User: How does a small protein grip a stretch of β-sheet where lysines and arginines lie among hydrophobic side chains, next to a serine-bearing loop? That is the problem posed by this exosome protein from Nitrososphaerota, whose sequence here may be a single domain. The binder is a 77-residue minibinder.

Target: MQVEIRIKLILHATEDENNVLQILENVFHIEQKKFQVEQLLGHFNNPISLISTKLKKNNANDFVRLFFSKMNKNDFDEIFDNVDDYVTSSGLSLRISKQNLISEILTISKEDAIKVNISTPVYIKNETKKIYQELMKM

Starting binder: SKLRKALDEILYKVEYLVRLEFSDKDKILKFLEEQAKKNPKAKEILKEAEEVFKKYPGDHDAQEKELMKIVRKYRNQ

Predicted starting complex, target first:
Amino acid sequence: MQVEIRIKLILHATEDENNVLQILENVFHIEQKKFQVEQLLGHFNNPISLISTKLKKNNANDFVRLFFSKMNKNDFDEIFDNVDDYVTSSGLSLRISKQNLISEILTISKEDAIKVNISTPVYIKNETKKIYQELMKM
Amino acid sequence: SKLRKALDEILYKVEYLVRLEFSDKDKILKFLEEQAKKNPKAKEILKEAEEVFKKYPGDHDAQEKELMKIVRKYRNQ
């Protein structure tokens, strides 16, 4: 399946970049060198860092299998049964608790989240739900 | 000026939506439509953003790049 993964999160000045990169590597098996770190938003008053990566091909497929395998049943079922609520123009957009991930626990959260976007080509609009449900079970 | 501050806040929000919300079309256009009711520059930005989404359907890399060009253009005015 042709899949692209984009992961983005903000680090505040009080957060340890190396520790967060290590946790992302431990949980998602993404090499730290694959992440880009950029200073943005509030540089002059409250500096923050944007950490981001994009995965393609085998790396993207491996991520999807691992990501959904680590998700607890309640979160998985919520997304699977209501997939249209999580699909945007950019694909399947999910928010993961940064706080819980620091403890290596993968949970869905709306606040201070790591943003995960999973996209695949959808050539027929009314097949979008089916395609992303198949992706979740790949 | 007061107008410059309002534009800067609009551009900050658009950049946030582009970079942190994966250039979510519905969020970007809805925000700009609301701002365009009271800000002529937001109306210009809205038209340009609509053309990006029309020109690059499904090309998220192109959408991000072109939307950020719009942000930088109005930031440098």

Expert: Such a surface sets a trade-off: covering hydrophobic groups is favorable, but taking water away from the polar groups beside them is costly unless they find new partners. All the structures and binding outcomes here are model predictions, with no assay behind them.

User: What does H60→Q do in the binder's fourth helix?

Expert: It outperforms the starting design in silico and becomes the running best. H60 rests against target R6 and S90 and hydrogen-bonds to the S90 backbone. Glutamine keeps all this and adds a hydrogen bond to R6, plausibly because its flexible amide is better placed to accept one.

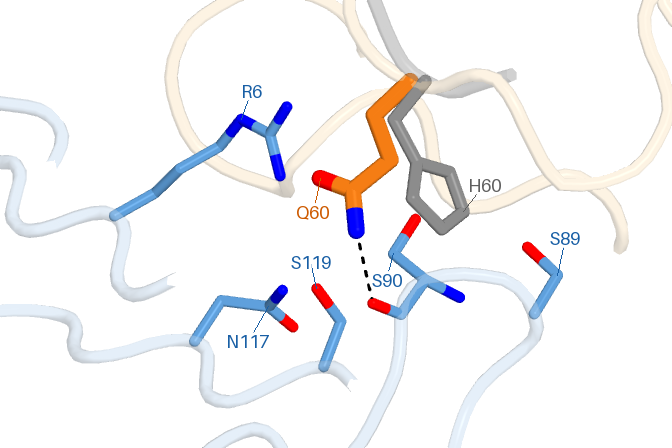
Binder H60→Q, with the old side chain gray, the new one orange, and target residues including R6, S89 and S90 blue. The close-ups each come from a single predicted structure, whose polar contacts are dashed; a bond that most other predictions lack is treated as absent in the text.

User: What about S23→V + Q60→F, which also changes the loop after helix 1?

Expert: This mutant outperforms the running best in silico, and both mutations carry forward. S23 only grazes target S89 and S90, whereas V23 forms backbone hydrogen bonds with them. F60 gives up glutamine's hydrogen bonds and lies against target R6, S89 and S90. Binder L20 and E21 gain backbone bonds to target K115 and K8 respectively, though binder Y16 and F22 lose hydrogen bonds. Valine's β-branching may favor an extended loop, but the pair doesn't reveal which mutation helps.

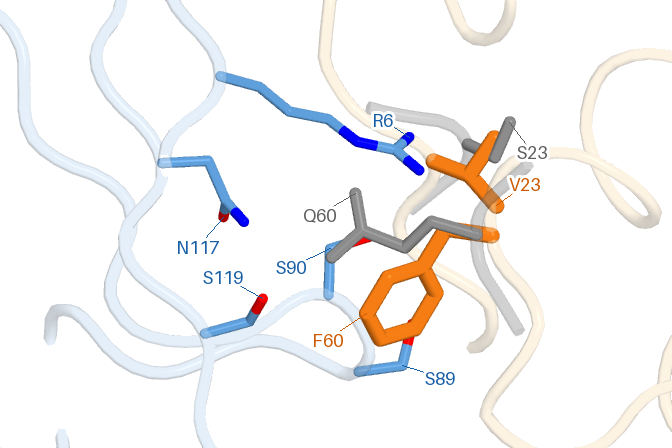
Binder S23→V + Q60→F beside target R6, S89 and S90.

User: And K5→E in helix 1 with a loop proline, K5→E + V23→P?

Expert: The pair underperforms in silico. Binder position 5 has no lasting contact with the target either way, and P23 retains the backbone bonds to target S89 and S90, so the contacts don't explain the drop.

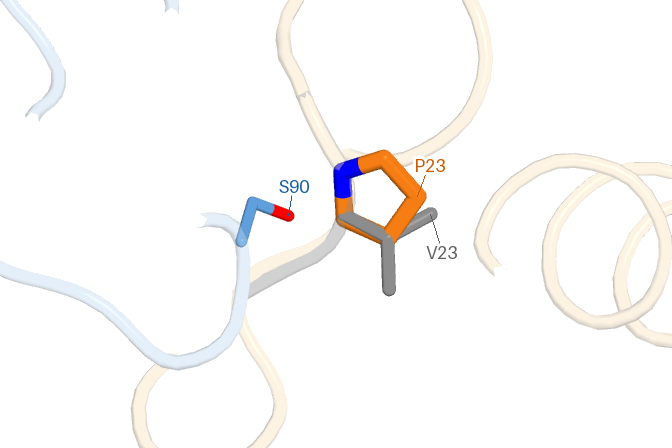
Binder V23→P next to target S90.

User: How does L20→E + F60→H fare?

Expert: It underperforms the running best in silico. Binder L20, in helix 1, nestles against target I10 and L50. Glutamate loses L50 and brings a charge to a hydrophobic patch, which is probably unfavorable. H60 gains a hydrogen bond to the target's S89 backbone but leaves R6, so either mutation could be responsible.

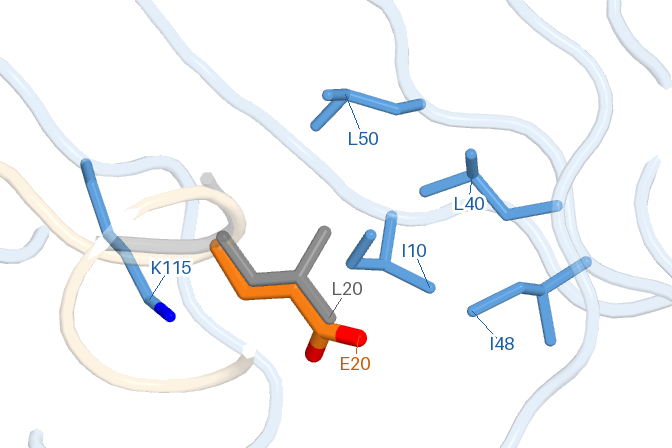
Binder L20→E among target I10, L40, L50 and K115.

User: What happens with R19→L, also in helix 1?

Expert: In silico it underperforms by a wide margin. Leucine keeps the backbone bond to target K8 but cannot replace arginine's salt bridge with target E38. It contacts target L50, while binder L20 loses that contact and binder E21 loses its backbone bond. The missing charge pair is a likely cause.

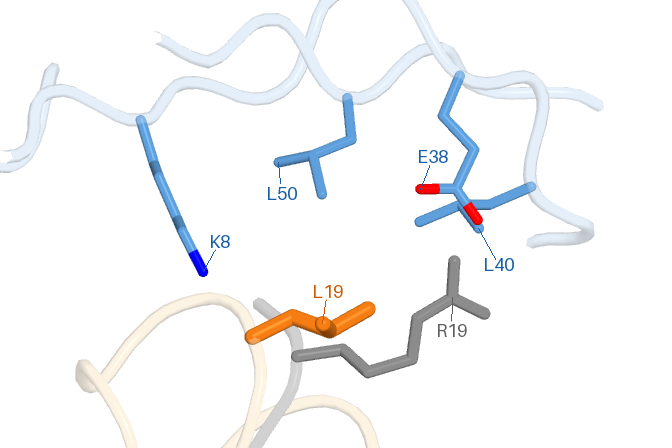
Binder R19→L with target K8, E38, L40 and L50.

User: And E21→W in the loop?

Expert: This mutant underperforms heavily in silico. Binder E21 forms a salt bridge with target R95, leans on K115 and makes a backbone bond to K8. With tryptophan, the binder has no reliable predicted placement. A bulky neutral ring presumably suits these basic neighbors poorly.

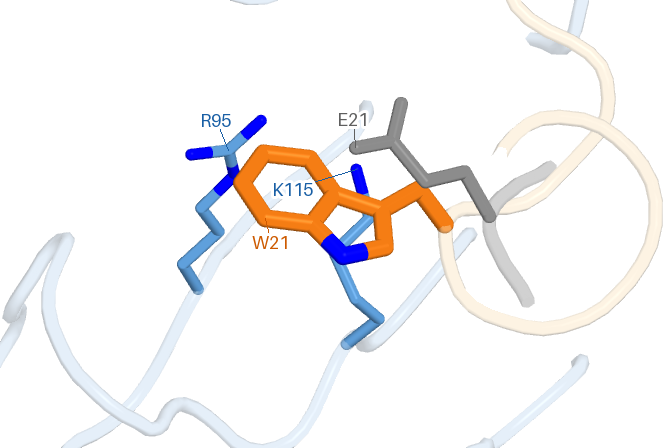
Binder E21→W near target R95 and K115.

User: What does D61→Y do in helix 4?

Expert: It greatly underperforms the running best in silico. Binder D61 pairs with target K54, and tyrosine removes the charge that bridge needs. The mutant's position on the target is uncertain, so lost charge and added bulk both remain possible explanations.

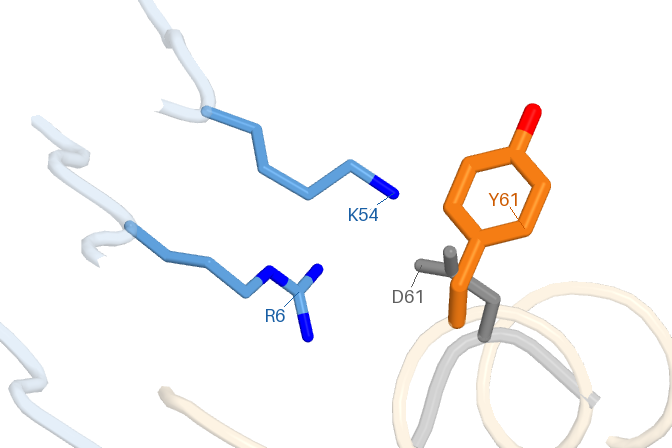
Binder D61→Y near target R6 and K54.

User: How about V23→F?

Expert: Phenylalanine underperforms valine in silico. The backbone bond to target S90 survives, but the one to S89 goes. Neighboring binder F22 also shifts from target R6, I7 and K8 toward S93, L94 and R95, suggesting that a ring at 23 changes how the loop sits.

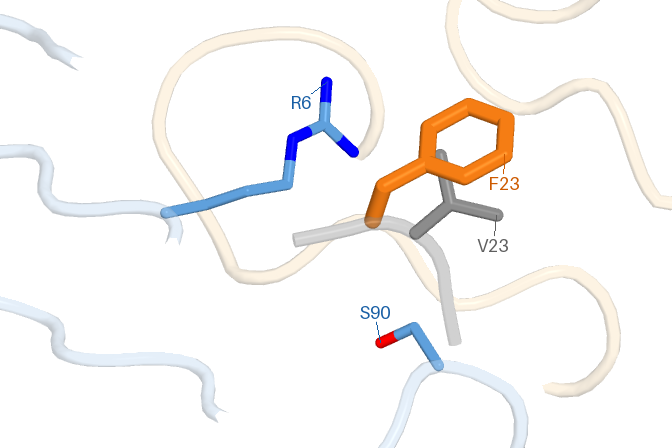
Binder V23→F beside target R6 and S90.

User: What comes of Y16→M + D61→I, in helices 1 and 4?

Expert: Together they underperform sharply in silico. Binder Y16 only brushes target K115, and methionine finds no steady partner. I61 loses the bridge to target K54, and binder F60 leaves target R6, although binder E64 gains a bridge to it. The outcome fits a need for an acid at 61, without isolating that mutation.

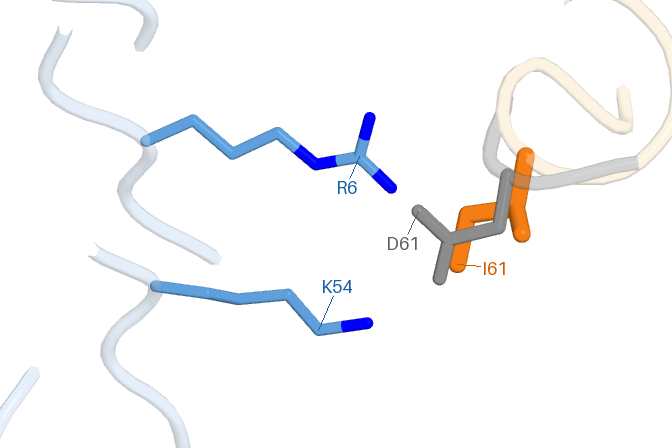
Binder D61→I with target R6 and K54.

User: And E64→Y, further along helix 4?

Expert: It underperforms by a large margin in silico, leaving no dependable model of the complex. Binder E64 makes only glancing contact with target R6 and K8 in the running best, so direct contacts explain little. Its charge may complement them from a distance, or tyrosine may not fit.

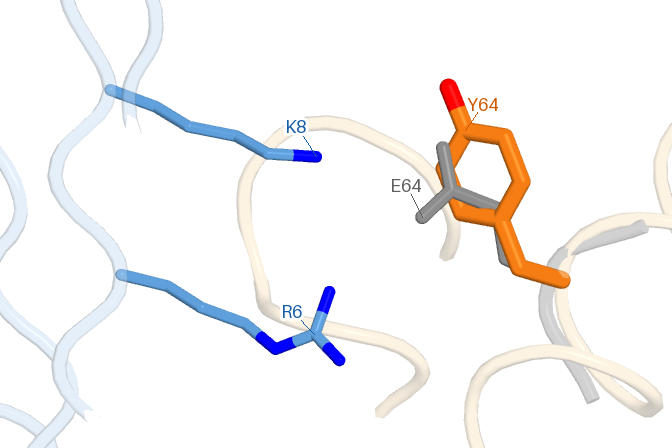
Binder E64→Y near target R6 and K8.

User: What about Y16→E + V23→I?

Expert: This pair outperforms the running best in silico and takes its place. I23 makes the same backbone bonds to target S89 and S90 as valine, while E16 has no persistent contact, so the contacts leave the gain unexplained. Isoleucine preserves β-branching and glutamate adds negative charge toward a basic site; either might help.

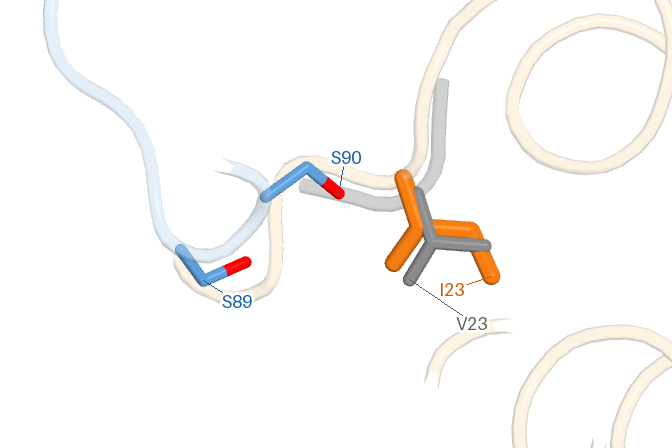
Binder V23→I beside target S89 and S90.

User: How does V18→A + L20→Q do in helix 1?

Expert: It underperforms severely in silico, and how it would dock is unclear. Binder V18 only skims target K8, while L20 covers target I10 and L50. A polar amide may serve that patch poorly, though shrinking V18 could also disturb the binder's own packing.

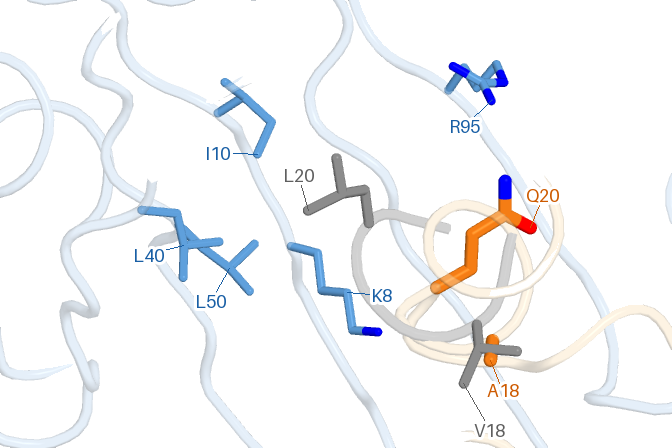
Binder V18→A + L20→Q, overlaid on the earlier design's pose, with target K8, I10 and L50.

User: And R19→K?

Expert: It ties with the running best in silico, so R19 stays. Lysine preserves the salt bridge to target E38, the backbone bond to K8 and the contact with L40, and also reaches L50. Set beside the leucine mutant, this suggests that positive charge matters more than which basic residue supplies it.

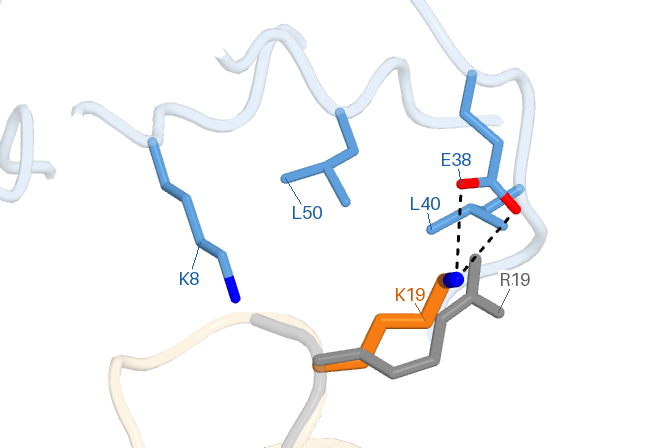
Binder R19→K among target K8, E38, L40 and L50.

User: What does F22→E + K25→D do, in the loop and helix 2?

Expert: In silico, the mutant underperforms drastically and has no trustworthy bound arrangement. Binder F22 lies across target R6, I7 and K8 on one strand and K115, V116 and N117 on another, while binder K25 makes a backbone bond to target S89. Even among basic residues, an acid may be a poor substitute for a ring that covers their hydrocarbon stems, though K25→D could contribute.

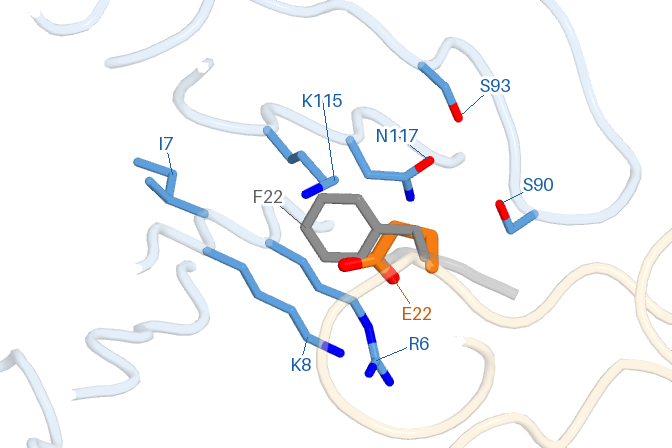
Binder F22→E with target R6, I7, K8, K115 and N117.

User: And F22→Q + D24→G, both in the loop?

Expert: This also underperforms by far in silico, with its placement unresolved. Glutamine removes the ring, and glycine removes the side chain of a residue that rests on target T88, perhaps loosening the loop. Both mutants lacking F22 point to its importance, but neither changes it alone.

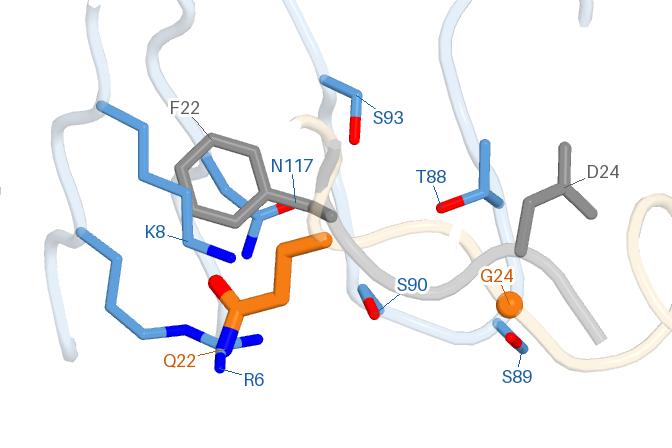
Binder F22→Q + D24→G, overlaid on the earlier design's pose, with target R6, K8, T88 and N117.

User: How about L20→M + I23→A?

Expert: The combination strongly underperforms in silico. M20 still contacts target I10 and L50 but loses the backbone bond to K115. A23 loses its bonds to target S89 and S90, and binder E21 its bond to target K8. New hydrogen bonds from binder F22 to target S90 and binder D24 to target T88 apparently fail to compensate. The segment seems to settle differently, through either mutation or both.

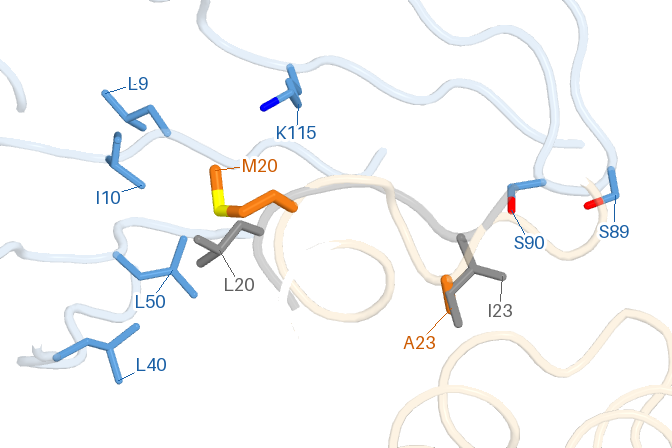
Binder L20→M + I23→A with target I10, L50, S89, S90 and K115.

User: What does F60→Q do on this background?

Expert: Glutamine outperforms phenylalanine in silico and is kept. It gives up contact with target S89, stays against R6 and S90, and restores the hydrogen bond to the S90 backbone, which may explain the gain. This hints that S23→V + Q60→F owes its advantage to valine, although the background differs.

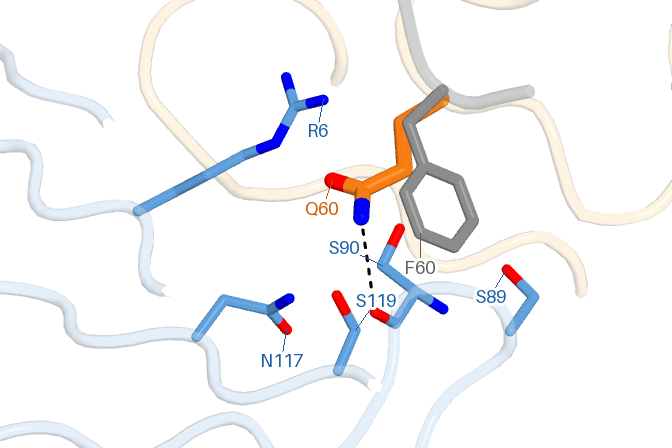
Binder F60→Q beside target R6, S89 and S90.

User: Which design comes out best overall?

Expert: The one carrying Y16→E + S23→I + H60→Q relative to the start, which it far outperforms in silico. Its interface is predicted with confidence and also places binder E9 and Y12 against target H43.

Final binder: SKLRKALDEILYKVEELVRLEFIDKDKILKFLEEQAKKNPKAKEILKEAEEVFKKYPGDQDAQEKELMKIVRKYRNQ

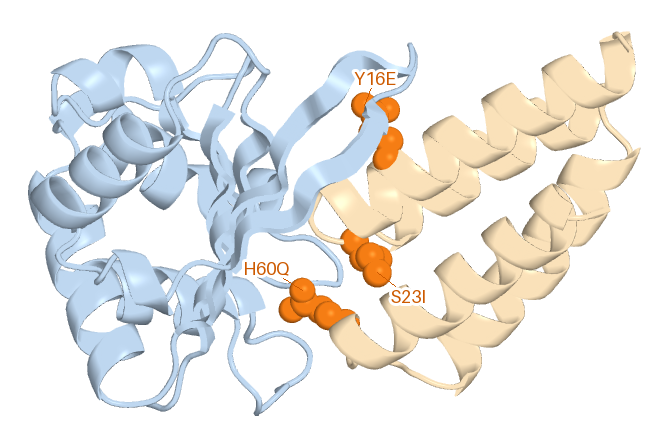
The whole final complex, with the target pale blue, the binder pale orange and the side chains that differ from the start as orange spheres.

User: What does this target want from a binder?

Expert: The predictions favor an interface centered on binder residues 19 to 25, with backbone hydrogen bonds to target K8, K115, S89 and S90. Along that stretch they favor a positive charge at 19 for target E38, leucine at 20 for target I10 and L50, and an acid at 21 for target R95 and K115. Phenylalanine at 22 spans the target's strands, and a β-branched residue suits 23. The preferences at 20, 22 and 23 rest largely on paired mutations.

In binder helix 4, they favor glutamine at 60 for target R6 and S90, and acids at 61 and 64 near target K54, R6 and K8. They argue against aromatic rings at binder positions 21, 23, 61 and 64, against losing the charge at 19 and, more tentatively, against polar replacements at 20 or 22.